The surface this binder covers is made almost entirely of helix, from segments near the two ends of the target's chain, and it mixes small and branched hydrophobic side chains with charged ones. The target is a Roadblock/LAMTOR2 domain-containing protein from a Latescibacteria bacterium.

Target sequence: MEALEKALDILRNEAEAEGSMIVGRDGLTLSQVGAIGDVESIGALASNSLRSPQSLGEQLGNGGLVQVLMQFERGVVVVEPLTEDYVLVMVAGEDANIGMMRYALRKHKVDLIEALT

The binder is a 116-residue nanobody that meets this surface with its three variable loops (CDR1, CDR2 and CDR3) and part of its framework.

Starting sequence: EVQLVESGGGQVETGGSLRLSCQASGSIDRIIFTAWFRQRPGKEREFVATISNRRGDETYGSSVKGRFTISRDNAKSTVYLQMNSLKPEDTAVYYCYAAMKGSESWGQGTQVTVSS

Predicted complex (target, then binder):
């Protein structure tokens, strides 16, 4: 069990998320913890989800994309660039606490980036 | 490489307190975070608390939040776990853990026993 996996699981637990993963921009999974389902499909879809929001931000002159949060009828998905090569995906259910998810992300992001670079 | 040595374990009555120490040596500048894990009898090793090396941010497992405090003394290269309001359920071997890029280190563990 690697240090990256432990850092990711500590984040997941504090966020009260069901699952978290780190995915390459190529869609390949680097690390995963918790319950995510079909990791390869979800990783690829989440990684690809950054394109349209980035284009929207560019059109508005808002700079680089920081985070995409998707709230669904029965869950929440957060997709956040960590580095040029890696993206964090966090999945939570109906009882998601979005504030806690964002707080935990902000708190742990530096350690995750340091483990990747 | 990083070596970790725990100390401070022992036996204490319910409601009592103990302080565990984890002294790190070697390439300690490479540590990203230090953590405490524990293994209760018949259970898998579980997360207790962590402290980030750079930021000093603390995170606690739900079962110990409000009762345990993790802290760091950089001059002594030591991380502490202050355990207050101890319960029999806290009986476990407590392990110090250090995360580095691409590697990790564990201490040998120190036994904590909380009697009724």
């Amino acid at each position: 069990m690697e240090a990256l996996e432990k850092a990711l699981d500590i984040l997941r637990n504090e966020a009260e998320a069901e699952g978290s993963m780190i995915v390459g921009r190529d869609g390949l999974t680097l690390s995963q913890v918790g319950a995510i389902g079909d990791v390869e499909s979800i990783g690829a879809l989440a990684s690809n989800s950054l394109r349209s929001p980035q284009s929207l931000g560019e059109q508005l002159g808002n700079g680089g994309l920081v985070q995409v949060l998707m709230q669904f009828e029965r869950g929440v998905v957060v997709v956040e660039p960590l580095t040029e090569d890696y993206v964090l995906v966090m999945v939570a259910g109906e009882d998601a606490n979005i504030g806690m998810m964002r707080y935990a992300l902000r708190k742990h992001k530096v350690d995750l980036i340091e483990a990747l670079t | 490489e990083v070596q970790l040595v725990e100390s401070g374990g022992g036996q204490v009555e319910t409601g009592g307190s103990l302080r565990l120490s984890c002294q790190a040596s070697g390439s300690i500048d490479r540590i990203i975070f230090t953590a405490w894990f524990r293994q209760r009898p018949g259970k898998e090793r579980e997360f207790v608390a962590t402290i980030s090396n750079r930021r000093g941010d603390e995170t606690y497992g739900s079962s110990v939040k409000g009762r345990f405090t993790i802290s760091r003394d950089n001059a002594k290269s030591t991380v502490y776990l202050q355990m207050n309001s101890l319960k029999p359920e806290d009986t476990a071997v407590y392990y110090c853990y250090a995360a580095m890029k691409g590697s990790e280190s564990w201490g040998q563990g120190t036994q904590v026993t909380v009697s009724s």

Residues are numbered sequentially along each chain, not by an antibody scheme. Every structure and binding verdict here comes from computation rather than experiment. Each candidate is made from the running best, which at first is the starting design.

If you make F33→R + S52→G in this binder, predicted binding drops sharply. In CDR1, F33 rests on the target's A7 and I10, while S52 in CDR2 hydrogen-bonds to target D111. The candidate cannot be placed reliably on the target. A charge on a hydrophobic patch and the loss of a hydroxyl could each hurt, and the pair does not separate them.

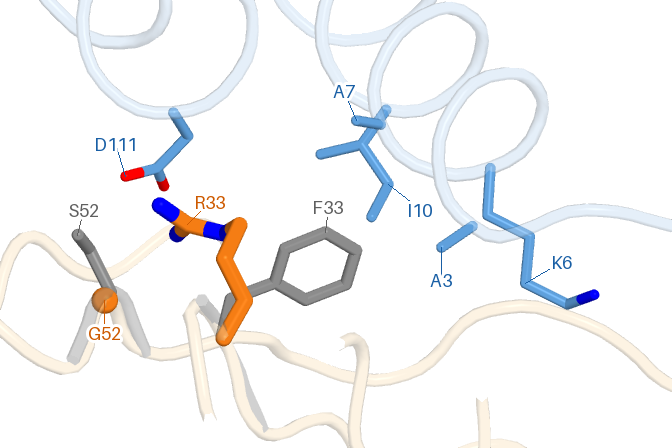
F33→R + S52→G is laid onto the earlier pose, with old side chains gray, new ones orange, and target A3, K6, A7, I10 and D111 blue. Throughout, dashed lines are the polar contacts of just the one model drawn; only those that persist from model to model count as bonds in the text.

The A99→S variant's modelled grip is far looser than before. This CDR3 alanine sits against target A3, and with serine no dependable pose emerges. Serine adds just one oxygen, suggesting a spot with little tolerance for extra bulk or polarity.

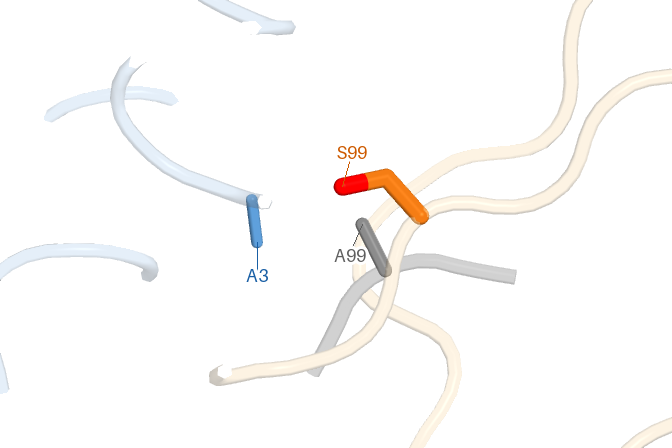
A99→S is shown beside target A3.

By the model's reckoning, K101→S gives a stronger binder than the running best. The CDR3 lysine lies against target T117 and hydrogen-bonds to its backbone. Serine bonds to the backbones of both A115 and T117 and rests on A115, although binder A99 eases away from target A3. A short hydroxyl side chain seems well suited to the backbone at the target's tail. The mutation is carried forward.

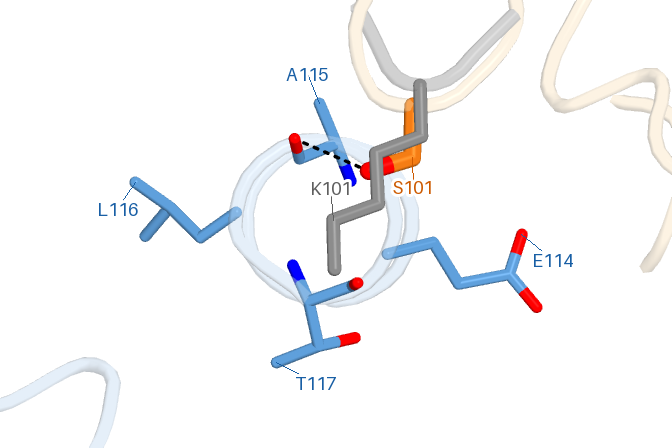
K101→S is shown with target E114, A115, L116 and T117.

For M100→Y, the computed call on binding is unfavorable. Either side chain at this CDR3 position only grazes target A3, but with tyrosine the neighboring S101 loses its bond to target A115. The ring may disturb the loop while adding no useful contact.

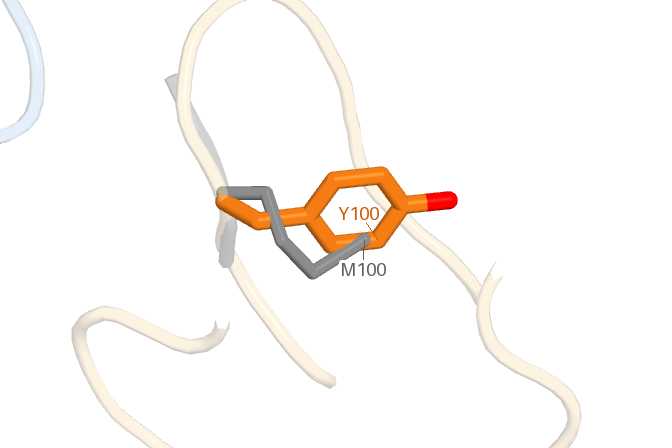
M100→Y is shown with no target residue near enough to draw.

As a variant of the running best, T50→L is predicted to be a much weaker binder. T50 in CDR2 leans on target I10, and the leucine candidate has no convincing pose. A hydrophobic partner might seem to invite leucine, but there is probably too little room for it.

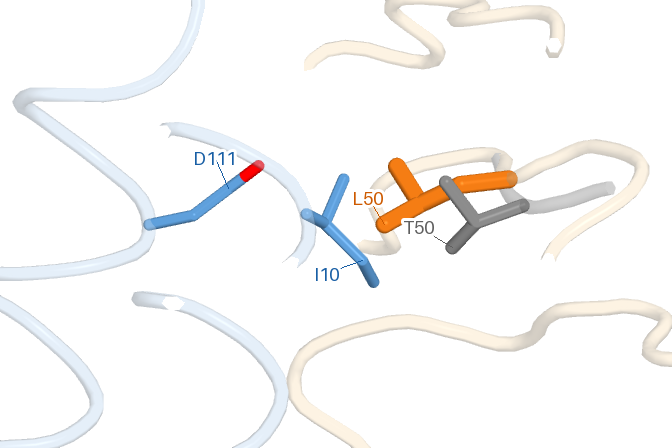
T50→L is shown with target I10 and D111.

Next to the running best, the S101→A variant is expected to bind worse. Without the hydroxyl, both backbone hydrogen bonds go, and alanine merely brushes target E114, A115 and T117. This suggests that serine's benefit depends on its bonding and not simply on being small.

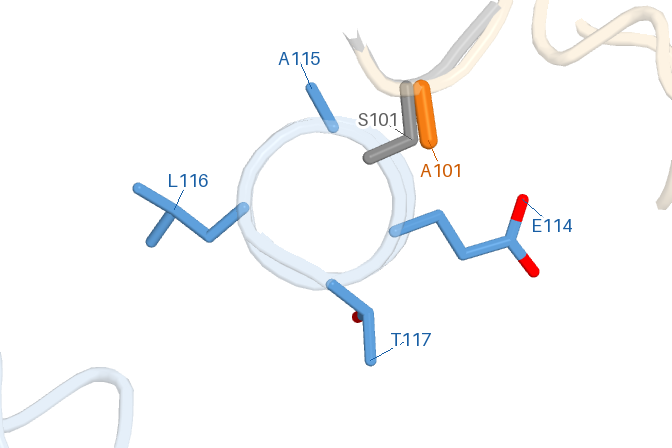
S101→A is shown beside target residues E114 through T117.

If you make A99→G, predicted binding rises greatly. In this background alanine is only marginally in touch with target A3, as is glycine, and elsewhere binder F33 loses contact with target I10. The contacts do not explain the gain. Taken with the serine result, it may mean that CDR3 sits best with minimal bulk here. G99 joins S101 in the running best.

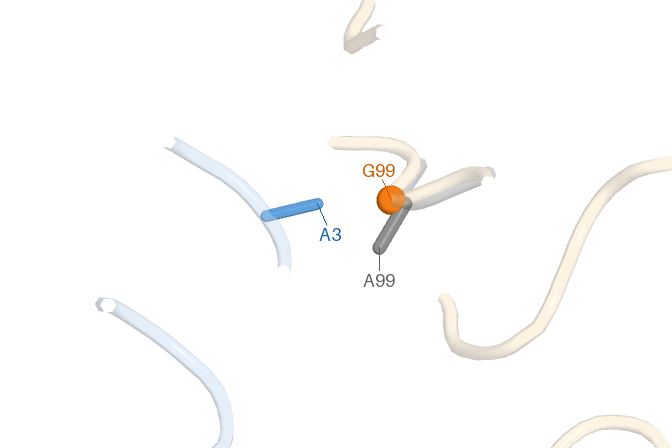
A99→G is shown next to target A3.

The Y97→F + E104→S variant's modelled grip is looser than before. In CDR3, Y97 lies against target K6, and E104 forms a salt bridge with that lysine while sitting near the like-charged target E2. Afterwards F97 touches E2, A3 and K6, and both S104 and framework W106 hydrogen-bond to E2. The new contacts apparently fail to repay the lost salt bridge or tyrosine hydroxyl, though neither mutation is tested alone.

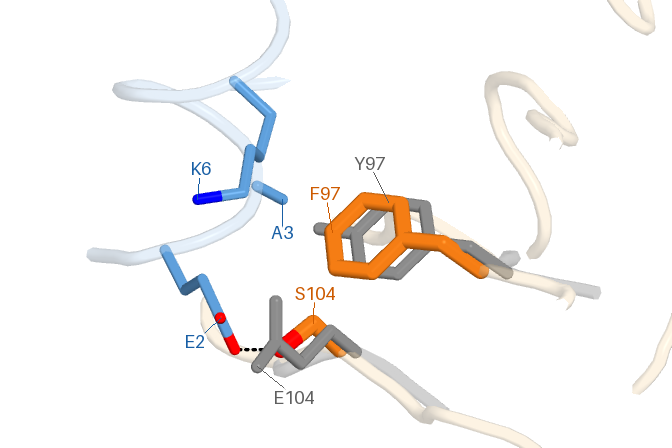
Y97→F + E104→S is shown with target E2, A3 and K6.

By the model's reckoning, I32→L makes a far weaker binder. I32 in CDR1 nestles against target D111, E114 and A115, whereas the leucine candidate finds no reliable placement. The two side chains are isomers, so the position of the branch probably matters.

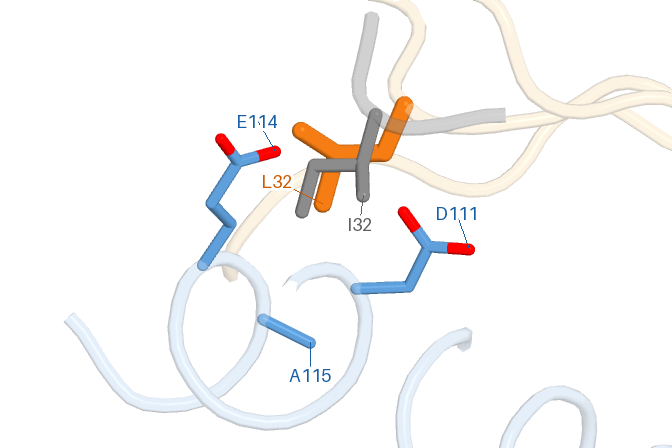
I32→L is shown with target D111, E114 and A115.

For F33→L, the computed call is strongly unfavorable. F33 now rests on target A7, and replacing it leaves the pose uncertain. Leucine keeps the hydrophobic character, so what is missing is probably the ring's reach or flat face.

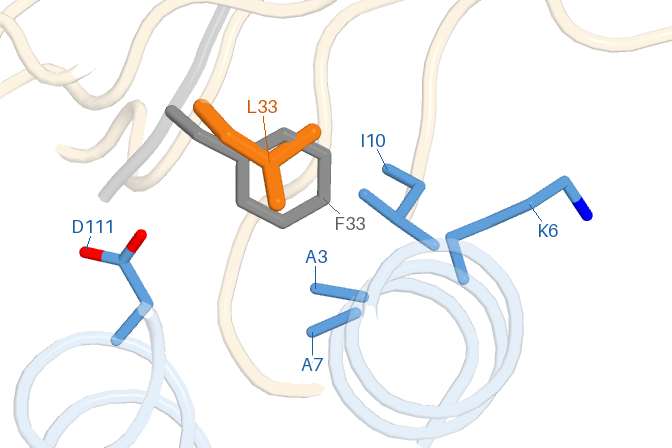
F33→L is shown among target A3, K6, A7, I10 and D111.

As a variant of the running best, D57→S is predicted to bind much more weakly. Both aspartate and serine at this CDR2 position touch target K107, so the contacts alone do not explain the drop. A plausible cause is lost attraction to the positive lysine, which can matter even without a salt bridge.

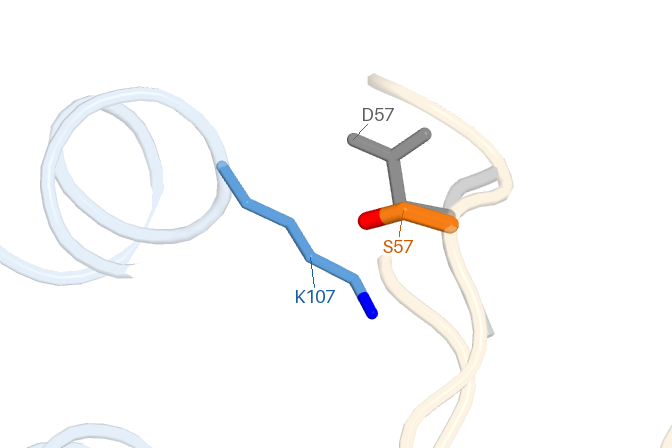
D57→S is shown beside target K107.

Next to the running best, the I32→Y variant is expected to bind far worse. Isoleucine's fit against target D111, E114 and A115 gives way to an unresolved pose. With both a large ring and an isomer faring badly, the site appears selective for shape.

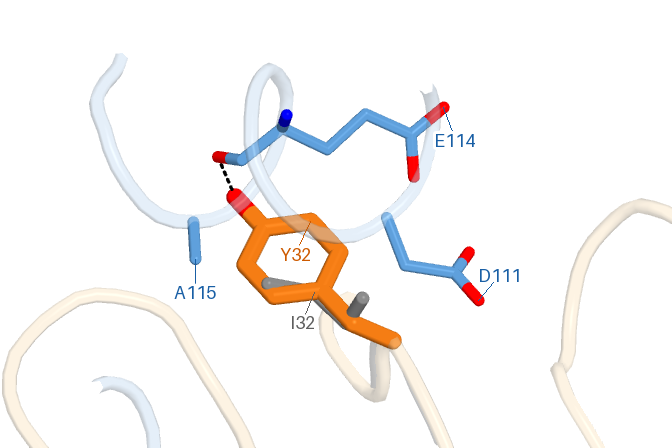
I32→Y is shown against target D111, E114 and A115.

If you make R54→A + R55→T, predicted binding goes up. R54 in CDR2 forms a salt bridge with target E114 in the starting design, but in the running best it only skims V110 and E114, while R55 leans on target V110. Afterwards A54 makes only glancing contacts and T55 no steady one. Shedding two flexible, positive side chains near target K107 may help, but neither mutation can be credited alone. Both are carried forward.

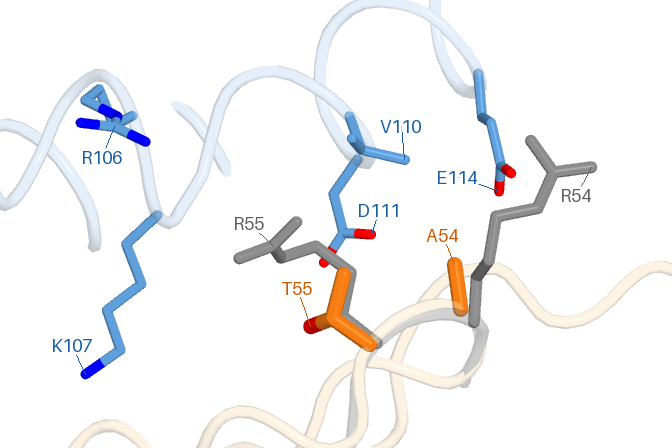
R54→A + R55→T is shown with target R106, K107, V110, D111 and E114.

The F33→Y variant's modelled grip is about as tight as before. Tyrosine keeps the contact with target A7 and adds hydrogen bonds to the backbone of A3 and A7. This supports the need for a ring, while the new bonds may only repay the cost of taking the hydroxyl out of water. The running best keeps F33.

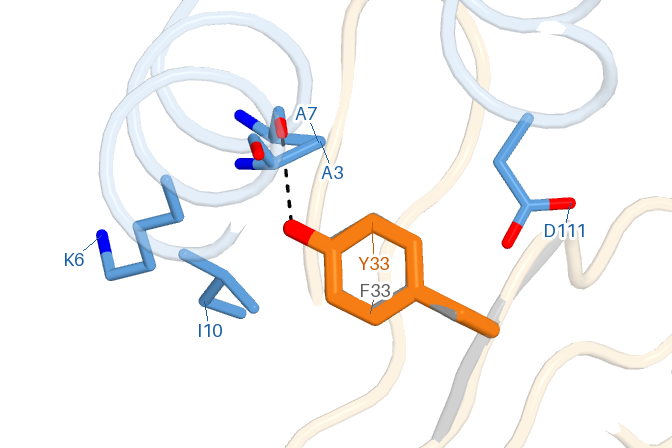
F33→Y is shown with target A3, K6, A7, I10 and D111.

By the model's reckoning, A54→S gives about as good a binder as the running best. Serine, like alanine, only grazes target V110, D111 and E114, so its hydroxyl seems to have little to do. A54 stays.

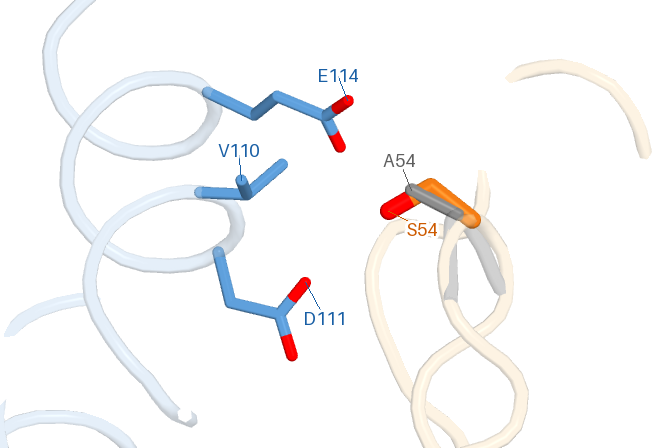
A54→S is shown near target V110, D111 and E114.

For T59→V, the computed call is unfavorable. T59 in CDR2 fits against target I10, E14 and H108 and hydrogen-bonds to K107 and H108. Valine has nearly the same shape and still touches I10 and E14, but loses the bonds and the H108 contact. That points to the hydroxyl as the useful feature.

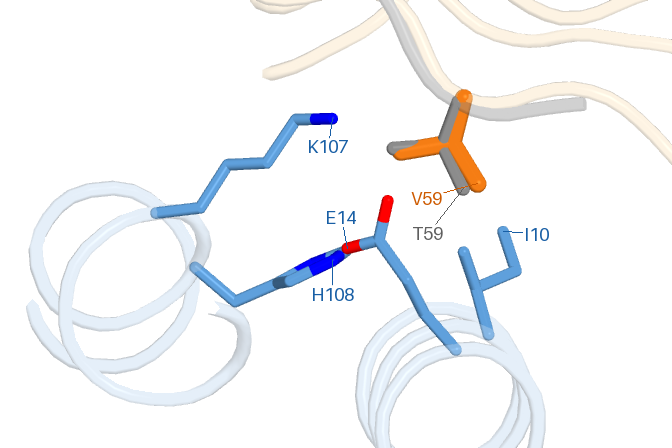
T59→V is shown with target I10, E14, K107 and H108.

As a variant of the running best, F33→E is predicted to be a far weaker binder. The ring that covers target A7 is gone, and no trustworthy pose remains. A carboxylate is presumably costly to bury here, and like leucine and arginine, glutamate offers no aromatic ring.

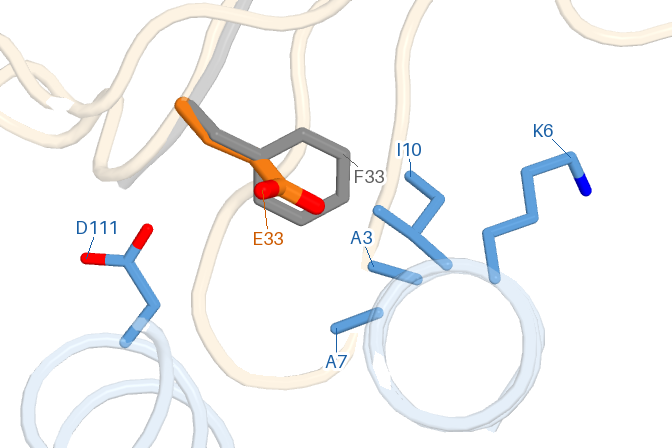
F33→E is laid onto the earlier pose, with target A3, K6, A7, I10 and D111.

Next to the running best, the T59→W variant is expected to bind far worse. Tryptophan touches target E14, K107 and H108 and still bonds to H108, but gives up the I10 contact and the K107 bond. Binder E58 also loses its backbone bond to K107, and binder S101 its bond to target T117. Losses so far apart suggest that the bulky ring shifts the whole binder.

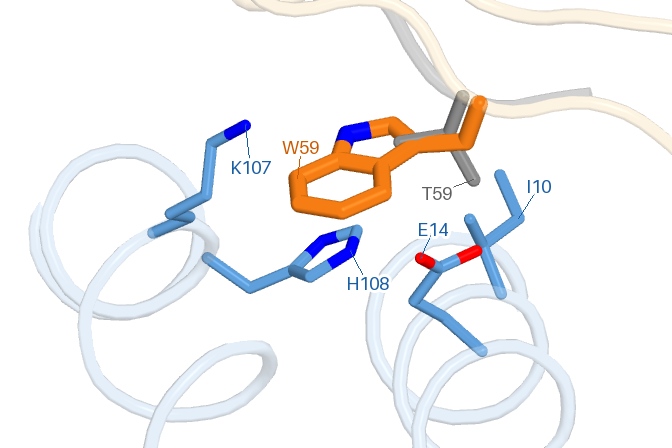
T59→W is shown among target I10, E14, K107 and H108.

If you make T59→I, predicted binding falls steeply. Isoleucine lies against target E14, K107 and H108 without threonine's hydrogen bonds or its I10 contact, although binder T55 now reaches target V110. Since it fares worse than valine, extra bulk probably compounds the missing hydroxyl.

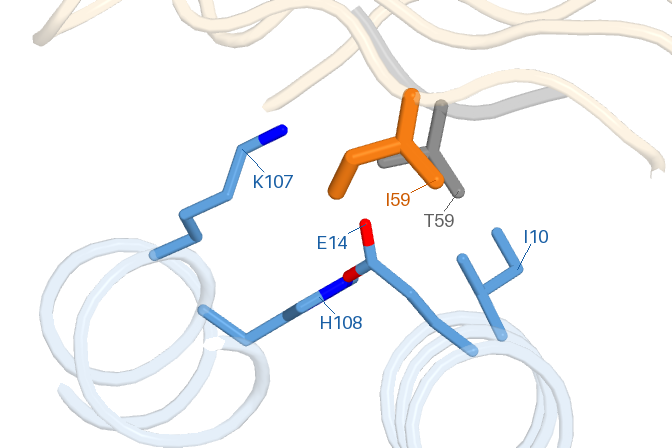
T59→I is shown beside target I10, E14, K107 and H108.

The best design overall carries R54→A + R55→T + A99→G + K101→S. It is predicted to bind far better than the starting design, and its interface is modelled with confidence.

Final sequence: EVQLVESGGGQVETGGSLRLSCQASGSIDRIIFTAWFRQRPGKEREFVATISNATGDETYGSSVKGRFTISRDNAKSTVYLQMNSLKPEDTAVYYCYAGMSGSESWGQGTQVTVSS

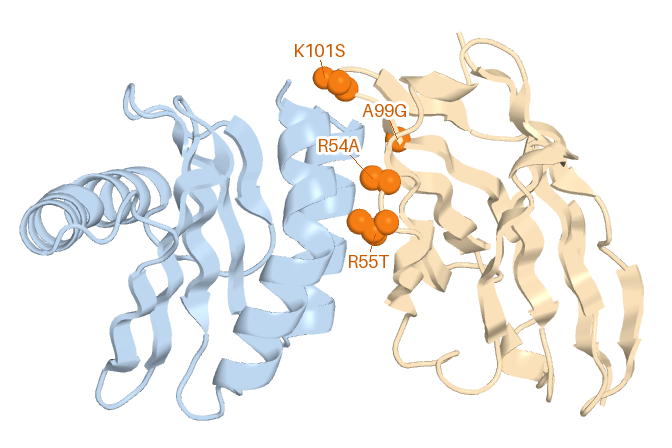
The whole final complex is shown with the target pale blue, the binder pale orange, and side chains that differ from the start as orange spheres.

Against this target, the predictions favor a closely fitted core: isoleucine at binder position 32 against target D111, E114 and A115, phenylalanine or tyrosine at 33 over target A7, and a compact threonine at 50 beside target I10. They favor small hydroxyl side chains where hydrogen bonds are within reach, with T59 bonding to target K107 and H108 and S101 to the backbone of the target's tail. Glycine is preferred at 99, aspartate at 57 near target K107, and short residues over the arginine pair at 54 and 55.

The modelled interface also keeps binder S52 bonded to target D111, and binder Y97 and E104 around target K6, though these are mutated only in pairs. Framework F37, F47 and W106 add contacts that go untested. The predictions argue against reshaping position 32, removing the ring at 33 or the charge at 57, stripping the hydroxyl from 59 or 101, and adding bulk at 50, 59, 99 or 100.